# Mutations at the interface of an antibody Fv with a DUF3310 domain-containing protein

The surface this antibody Fv covers on its target, a DUF3310 domain-containing protein, is a largely helical face bordered by loops. The light chain (LC) lies over the helices, while the heavy chain (HC) meets the loops and reaches onto the helices with CDR-H3. All structures here are computed, and every effect on binding comes from calculation rather than experiment.

Target sequence: MSVDLVNNPPHYSAFGFESLELLEKVFNLMPEKNMIFYIGNALKYSIRSKFKGNEIQDLKKIEFYIKRCSKLISEDFKIFESKEIMCYLTKISEKDFKLFLLINDIIHFALNPSQRNYNAVENHIKKYIRERI

Starting Fv: VH: EVQLLESGGGLVQPGGSLRLSCAASGFTFSSYAMSWVRQAPGKGLEWVSAIYGRNGKTYYADSVKGRFTISRDNSKNTLYLQMNSLRAEDTAVYYCVKAKQPDTFYLTGPFDSWGRGTTVTVSS VL: QSVLTQPPSVSEAPGQRVTIACSGSSSNIGNLPVSWYQQLPGKAPTLLIYYSRLRASGVSDRFSGSKSGTSASLAISGLQSEDEADYYCAADDLSLNATVFGGGTKVTVL

Backbone model:
């Protein structure tokens, strides 16, 4: 009994996958590698916010990290398809549809970092936070 | 405000060719994936082909691969479908359709704007 | 190949509720979002529902979408004569790299 499951505290997503799996697929496709730290943190806090008592603070951290991307916006980028990303997003949508919509906008911006997509995600984050106050 | 206007349909014999055009307005054309969807008389909808806005990547239904070529001219806000080696089963109304999300990173739908359609008839 | 399956027709009296089923597989509905289109007689289709549950702009809240497993459903409440149309579900398909449509469902208001 005692031998098989002496694990470190598990770090798993309640959505049925490890959040790092999704992050790595997003990072591999991002046209602006300089955004990786900011996007990674925005996604981490998005996924974490559902399961922590400091949801509003975590949501404001998302807004902070997305705003750091404003100086890194690029109109010269290439788009790659990833059906695997959408499969992970579908798992999120099964548990929290509104969170899925936010994360989808964050990833859409990460993969296509235009000014329009920046404005869309920033406005969405503001709306998402206001709905929880 | 979004408008999609197809043209170039007509009557053609089997083995013939047609080129469809779709004039687009009311949105930043270059940012949106565009598709052709067709509907045979009395039948349902069938996706035919898609082209992405910025990278120009193309996709085709198996039924049209090798015969149809989708293209776009972002400077003229125009989508094209070159149809070669036409067959009777290509007879349909062809719709120009716009993807809802700009700069999409996954497949082609959903389609939030549809043109009125242009009719292609392949008959001897 | 994965083909989305819909009943060919459904009918109900005005004011009633209808549901339209759409069955797919893990290569489409099971792992990807569903959209729904309305095609009025003689007209081009219009988008009703996207991301399985969201109404497109200007669409009445009488229309609602849902998804469970490899199936999706469109519901029309308070059925009105102007709802007589063909309704299509659609999703992208992972194995085909294409959008697939259901065969369509004709809604008749009795």
């Amino acid at each position: 009994m005692s031998v098989d499951l002496v694990n470190n505290p598990p770090h798993y997503s309640a959505f049925g996958f490890e959040s790092l799996e999704l992050l790595e697929k997003v990072f591999n496709l991002m046209p602006e590698k300089n955004m990786i730290f900011y996007i990674g943190n925005a996604l981490k806090y998005s996924i974490r916010s559902k399961f922590k008592g400091n949801e509003i603070q975590d949501l404001k951290k998302i807004e902070f990290y997305i705003k750091r991307c404003s100086k890194l916006i690029s109109e010269d980028f290439k788009i790659f398809e990833s059906k695997e990303i959408m499969c992970y997003l579908t798992k999120i949508s099964e548990k929290d549809f509104k969170l899925f919509l936010l994360i989808n906008d964050i990833i859409h911006f990460a993969l296509n970092p235009s000014q329009r997509n920046y404005n869309a995600v920033e406005n969405h984050i503001k709306k998402y936070i206001r709905e929880r106050i | 405000e979004v408008q999609l206007l197809e043209s170039g349909g007509g009557l053609v014999q089997p083995g013939g060719s047609l080129r469809l055009s779709c004039a687009a307005s009311g949105f930043t054309f270059s940012s949106y994936a565009m598709s052709w969807v067709r509907q045979a008389p009395g039948k349902g909808l069938e996706w035919v082909s898609a082209i992405y806005g910025r990278n120009g990547k193309t996709y085709y239904a198996d039924s049209v691969k090798g015969r149809f070529t989708i293209s776009r001219d972002n400077s003229k806000n125009t989508l094209y479908l070159q149809m070669n080696s036409l067959r009777a089963e290509d007879t349909a109304v062809y719709y120009c359709v716009k993807a809802k999300q700009p700069d999409t990173f996954y497949l082609t739908g959903p389609f939030d704007s549809w043109g009125r359609g242009t009719t292609v008839t392949v008959s001897s | 190949q994965s083909v989305l399956t819909q009943p060919p027709s459904v009918s109900e009296a005005p004011g009633q509720r209808v549901t339209i089923a759409c069955s797919g597989s893990s290569s489409n509905i099971g792992n990807l979002p569903v959209s729904w289109y309305q095609q009025l007689p003689g007209k081009a289709p219009t988008l009703l529902i996207y991301y399985s549950r969201l109404r497109a702009s200007g669409v009445s809240d009488r229309f609602s979408g849902s998804k469970s497993g490899t199936s999706a459903s469109l519901a029309i409440s308070g059925l009105q004569s102007e709802d007589e149309a063909d309704y299509y579900c659609a999703a992208d398909d992972l194995s085909l790299n294409a959008t697939v449509f259901g065969g369509g469902t004709k809604v008749t208001v009795l």

Numbering runs sequentially along each chain and follows no antibody scheme. Antibody residues carry the prefix HC or LC, and residues without one belong to the target.

In the starting model, HC F105 sits against target I85, I107, H108 and L111, and CDR-H2 meets the loop from F77 to E81. CDR-L1 covers M86, C87 and T90, and CDR-L2 rests on F97, F100 and L101. Each design is compared with the parent sequence, meaning the best one found up to that point.

1. Introducing HC P102E is predicted to leave binding to the target intact. In CDR-H3, the proline rests against target R116 and hydrogen bonds to H108 through its backbone. Glutamate gives up that bond but stays against R116, forming a salt bridge with it and a hydrogen bond with S114. The charges are well matched, yet polar contacts like these may only repay the cost of desolvating and ordering a flexible side chain. The starting Fv remains the parent sequence.

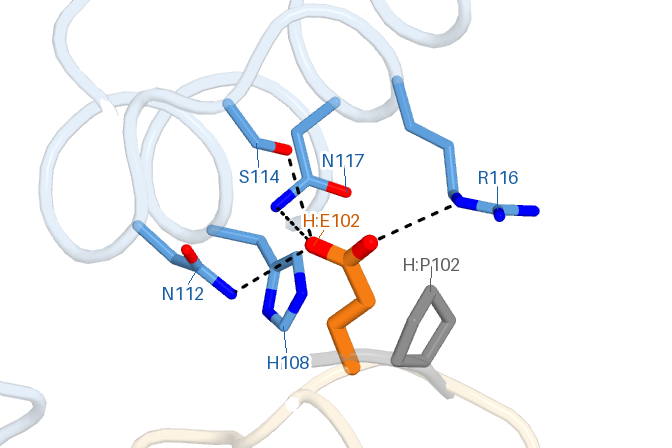
HC P102E beside target H108, N112, S114 and R116, with the old side chain in gray, the new one in orange and target residues in blue. In every panel, a dashed line is a polar contact in that particular model; the text follows the consensus of the predictions, so the two can differ.

2. The modelled interaction of the HC D103S variant keeps about the strength of the parent sequence. This CDR-H3 aspartate lies against target F77 and N112, pairs with R116, and makes backbone hydrogen bonds to H108 and N112. Serine only grazes I79 and F80, and both the HC Q101 bond to H108 and the HC P102 contact with R116 disappear. The contacts do not explain why so much can go at so little cost. The mutation is not carried forward.

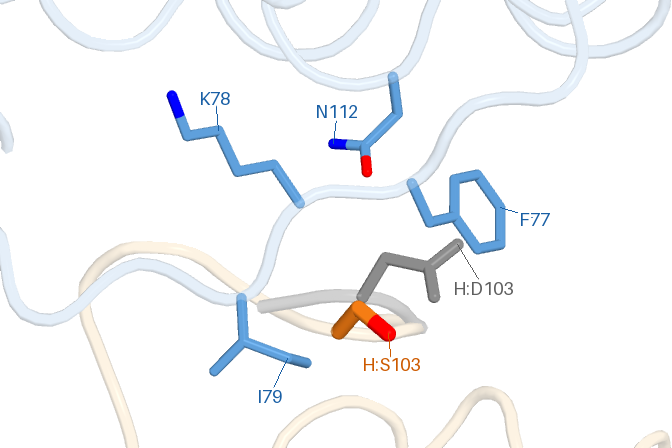
HC D103S near target F77, K78, I79 and N112, with the old binder laid onto the new pose.

3. Predicted affinity after HC L107F is essentially unchanged. Leucine at this CDR-H3 position hardly reaches target E81, whereas the larger phenylalanine lies against K83. The hydrogen bond to N104 passes from LC Y51 to HC Y106, while HC Q101 loses its bond to H108 and HC P102 leaves R116. The gains and losses appear to cancel, and the leucine stays.

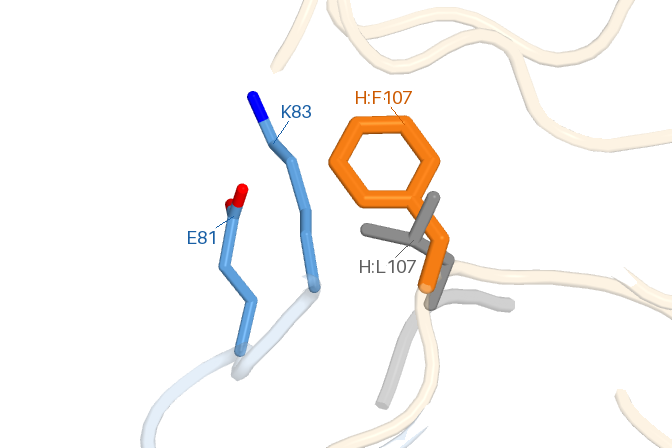
HC L107F with target E81 and K83.

4. Introducing LC P33F is expected to raise binding to the target. The CDR-L1 proline contacts target M86, while phenylalanine reaches along the helical face to T90, S93 and F100. A broad nonpolar ring can cover small helix side chains and meet another aromatic ring beyond a proline's reach. That packing probably outweighs the loss of the backbone bond between HC F105 and S82 and of the LC L94 contact with C87. This design becomes the parent sequence.

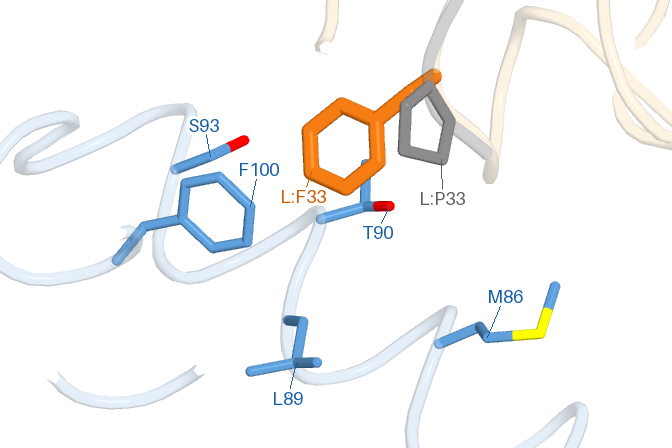
LC P33F among target M86, L89, T90, S93 and F100.

5. The computed interaction of the LC Y51E variant loses a great deal of strength against the parent sequence. The CDR-L2 tyrosine lays its ring on target F97, F100 and L101 and hydrogen bonds to N104. With glutamate the complex cannot be modelled reliably, so there are no new contacts to interpret. The likely trouble is that an aromatic ring has been taken from a hydrophobic patch and replaced by a charge that is costly to bury. The tyrosine is retained.

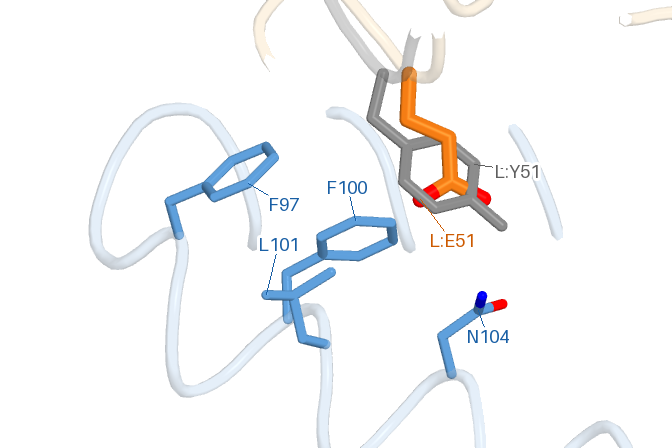
LC Y51E with target F97, F100, L101 and N104.

6. Modelled affinity after HC Y52R is improved. In the parent sequence this CDR-H2 tyrosine leans on target I79, and arginine only brushes I79 and E81. The new contacts arise elsewhere: HC T28 bonds to R116, HC T104 bonds to H108, and HC F105 meets E81, while HC Q101 and HC P102 give up their bonds to H108. A positive charge may suit the neighbourhood of E81, or the loops may settle more favorably, but the arginine's own contacts do not account for the gain. HC Y52R joins LC P33F in the parent sequence.

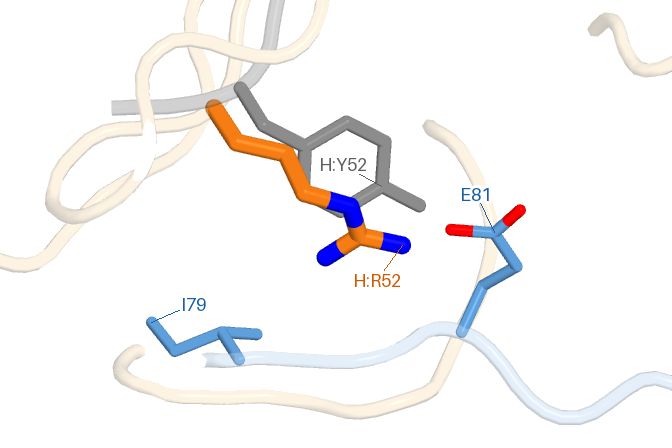
HC Y52R beside target I79 and E81.

7. Introducing HC F105Y is predicted to lower binding to the target. The phenylalanine is surrounded by target E81, I85, L89, I107, H108 and L111, with its backbone bonded to that of S82. Tyrosine keeps all of this and adds contact with M86 and a hydrogen bond to N104. However, the bonds from HC T28 to R116 and HC T104 to H108 are lost, as is a salt bridge from HC R54 to E75. Fitting a hydroxyl into this mostly nonpolar site may cost more than its new bond returns, and the phenylalanine stays.

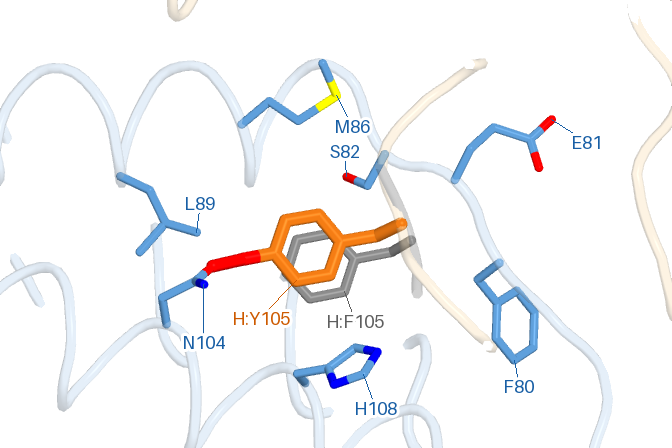
HC F105Y among target E81, S82, M86, L89, N104 and H108.

8. The predicted interaction of the HC L107V variant is about as strong as that of the parent sequence. The leucine now lies against target E81 and M86. The shorter valine scarcely reaches either, and HC F105 loses its contact with E81. This packing seems to contribute little, in keeping with the earlier tolerance of phenylalanine here. The parent sequence stands.

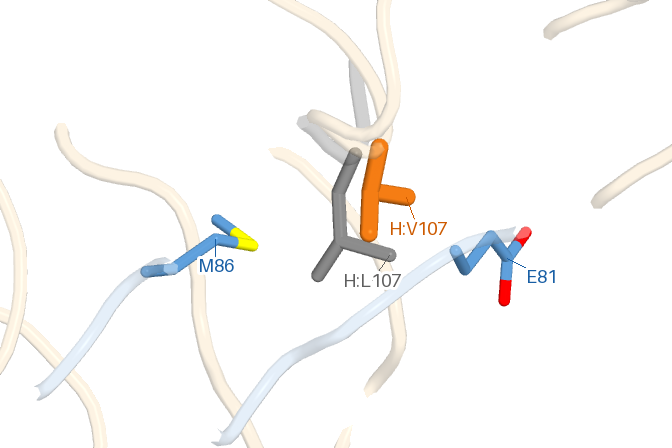
HC L107V with target E81 and M86.

9. Computed affinity after HC T104I is reduced. The CDR-H3 threonine hydrogen bonds to target H108. Isoleucine is also beta-branched but has no hydroxyl, and it makes only glancing contact with I79 and F80. HC Q101 comes away from H108, and the links from HC T28 to R116 and HC R54 to E75 break. A small polar residue here may help seat the surrounding loops, and the threonine is kept.

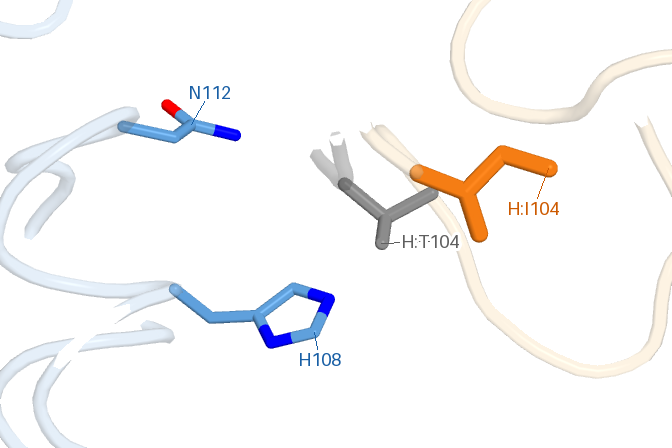
HC T104I near target H108 and N112.

10. Introducing LC L32I is expected to leave binding much as it is. Both side chains rest on target M86 from CDR-L1, and no other contact changes. The flexible methionine apparently accepts either branching pattern in a nonpolar partner of this size. The mutation is not taken forward.

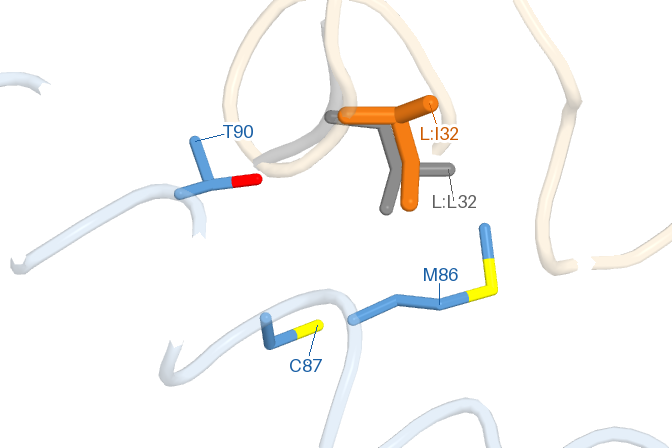
LC L32I beside target M86, C87 and T90.

11. The modelled interaction of the HC D103S variant, now made alongside LC P33F and HC Y52R, loses strength against the parent sequence. Here the aspartate lies on target F77, hydrogen bonds to S114, and bonds through its backbone to N112 and N117. Serine merely skims H108. Although LC F33 gains contact with M86, HC P102 leaves R116, HC Y106 leaves H108 and HC L107 leaves E81. Since the same mutation is neutral in design 2, the aspartate's value seems to depend on how CDR-H3 sits in each background. It stays in place.

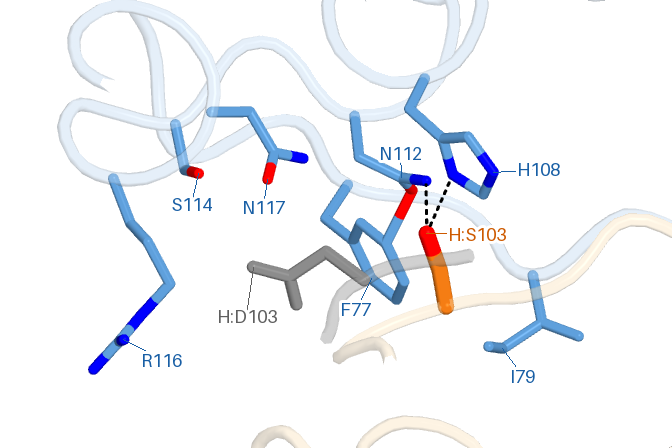
HC D103S with target F77, H108, N112, S114 and N117.

12. Predicted affinity after HC L107I is about the same. Isoleucine preserves the leucine's contact with target M86 but not the one with E81. As phenylalanine and valine are also tolerated, the exact shape of this nonpolar side chain appears unimportant. The parent sequence keeps its leucine.

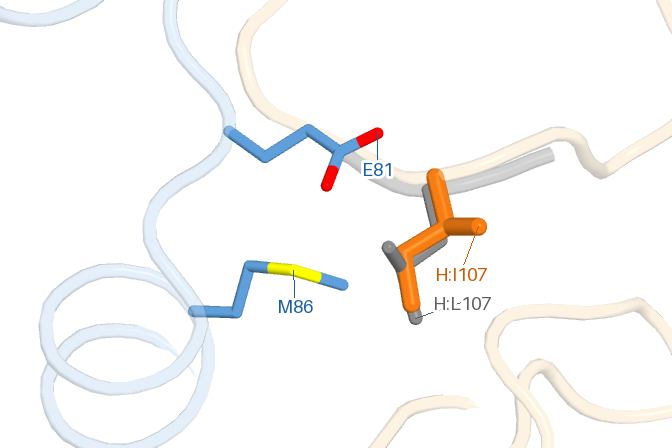
HC L107I next to target E81 and M86.

13. Introducing HC T104Y is computed to lower binding to the target. Tyrosine exchanges the threonine's hydrogen bond to target H108 for packing against M86 and H108 and a bond to N104. Meanwhile HC Q101 and HC Y106 lose contact with H108, and HC F105 with E81, so the ring may gain its place at its neighbours' expense. Like isoleucine, it is bulkier than threonine and fails to keep the H108 bond, and either feature could matter. The threonine remains.

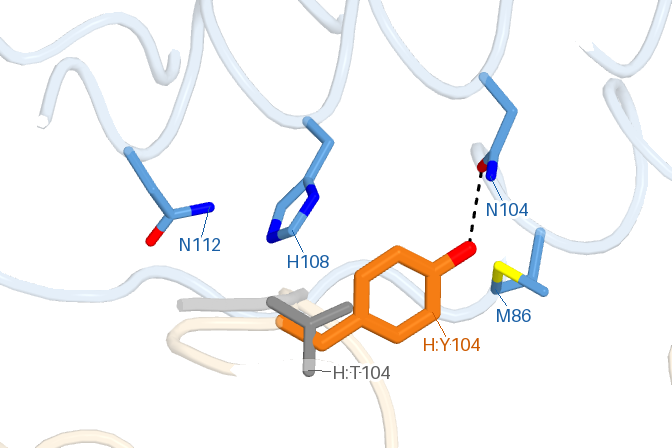
HC T104Y among target M86, N104, H108 and N112.

14. The predicted interaction of the HC Y32K variant is weaker than that of the parent sequence. This CDR-H1 tyrosine only just reaches target R116, and lysine finds no lasting partner on the target. HC N55 gains contact with I79, but the HC T28 bond to R116, the HC R54 salt bridge to E75 and the HC Q101 contact with H108 are lost. The ring may support the neighbouring loops, or a positive charge may be unwelcome near R116. The mutation is dropped.

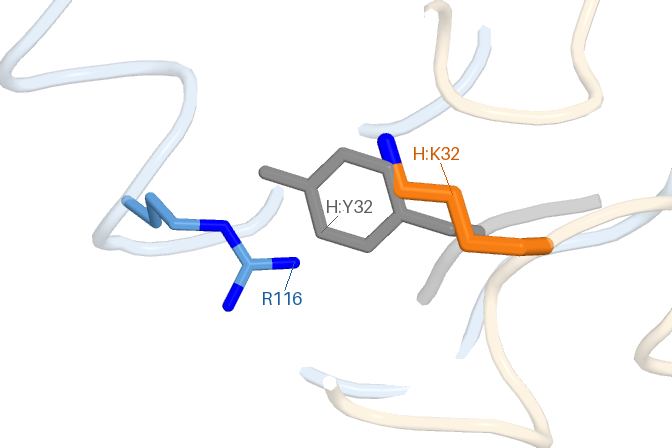
HC Y32K with target R116.

15. Expected affinity after LC N31Q is effectively unchanged. This CDR-L1 residue hydrogen bonds to target T90 through its backbone, an interaction that survives the change of side chain. The longer glutamine also reaches C87, to no evident benefit, and the asparagine is retained.

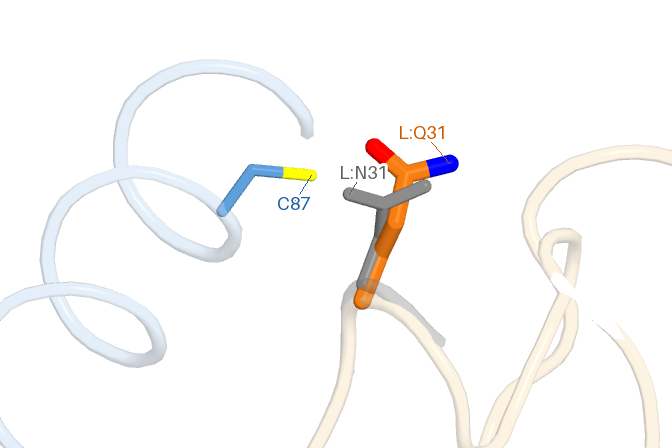
LC N31Q beside target C87.

The best design overall carries LC P33F and HC Y52R. It is predicted to bind far better than the starting Fv, although confidence in its modelled interface is only moderate.

Final Fv: VH: EVQLLESGGGLVQPGGSLRLSCAASGFTFSSYAMSWVRQAPGKGLEWVSAIRGRNGKTYYADSVKGRFTISRDNSKNTLYLQMNSLRAEDTAVYYCVKAKQPDTFYLTGPFDSWGRGTTVTVSS VL: QSVLTQPPSVSEAPGQRVTIACSGSSSNIGNLFVSWYQQLPGKAPTLLIYYSRLRASGVSDRFSGSKSGTSASLAISGLQSEDEADYYCAADDLSLNATVFGGGTKVTVL

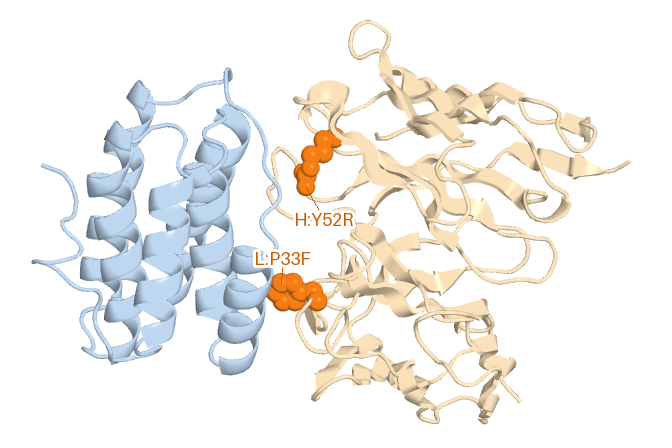
The whole final complex, with the target in pale blue, the Fv in pale orange and the side chains introduced by LC P33F and HC Y52R as orange spheres.

The predictions favor a binder that covers the target's helices with aromatic side chains: phenylalanine at LC 33 over T90, S93 and F100, tyrosine at LC 51 on F97, F100 and L101, and phenylalanine at HC 105 among I85, L89, I107 and L111. Around H108 and the target loops they favor polar residues, with threonine at HC 104 and, in the final background, aspartate at HC 103. Arginine is preferred to tyrosine at HC 52, and tyrosine to lysine at HC 32, though neither preferred residue makes much direct contact. The links from HC T28 to R116 and HC R54 to E75 look worth preserving, since several designs with weaker predicted binding lose both.

There is room for other nonpolar side chains at HC 107 and for conservative changes at LC 31 and LC 32. The predictions argue most strongly against glutamate at LC 51, and also against an added hydroxyl at HC 105 or a bulky residue at HC 104, where a new hydrogen bond comes with the loss of existing contacts.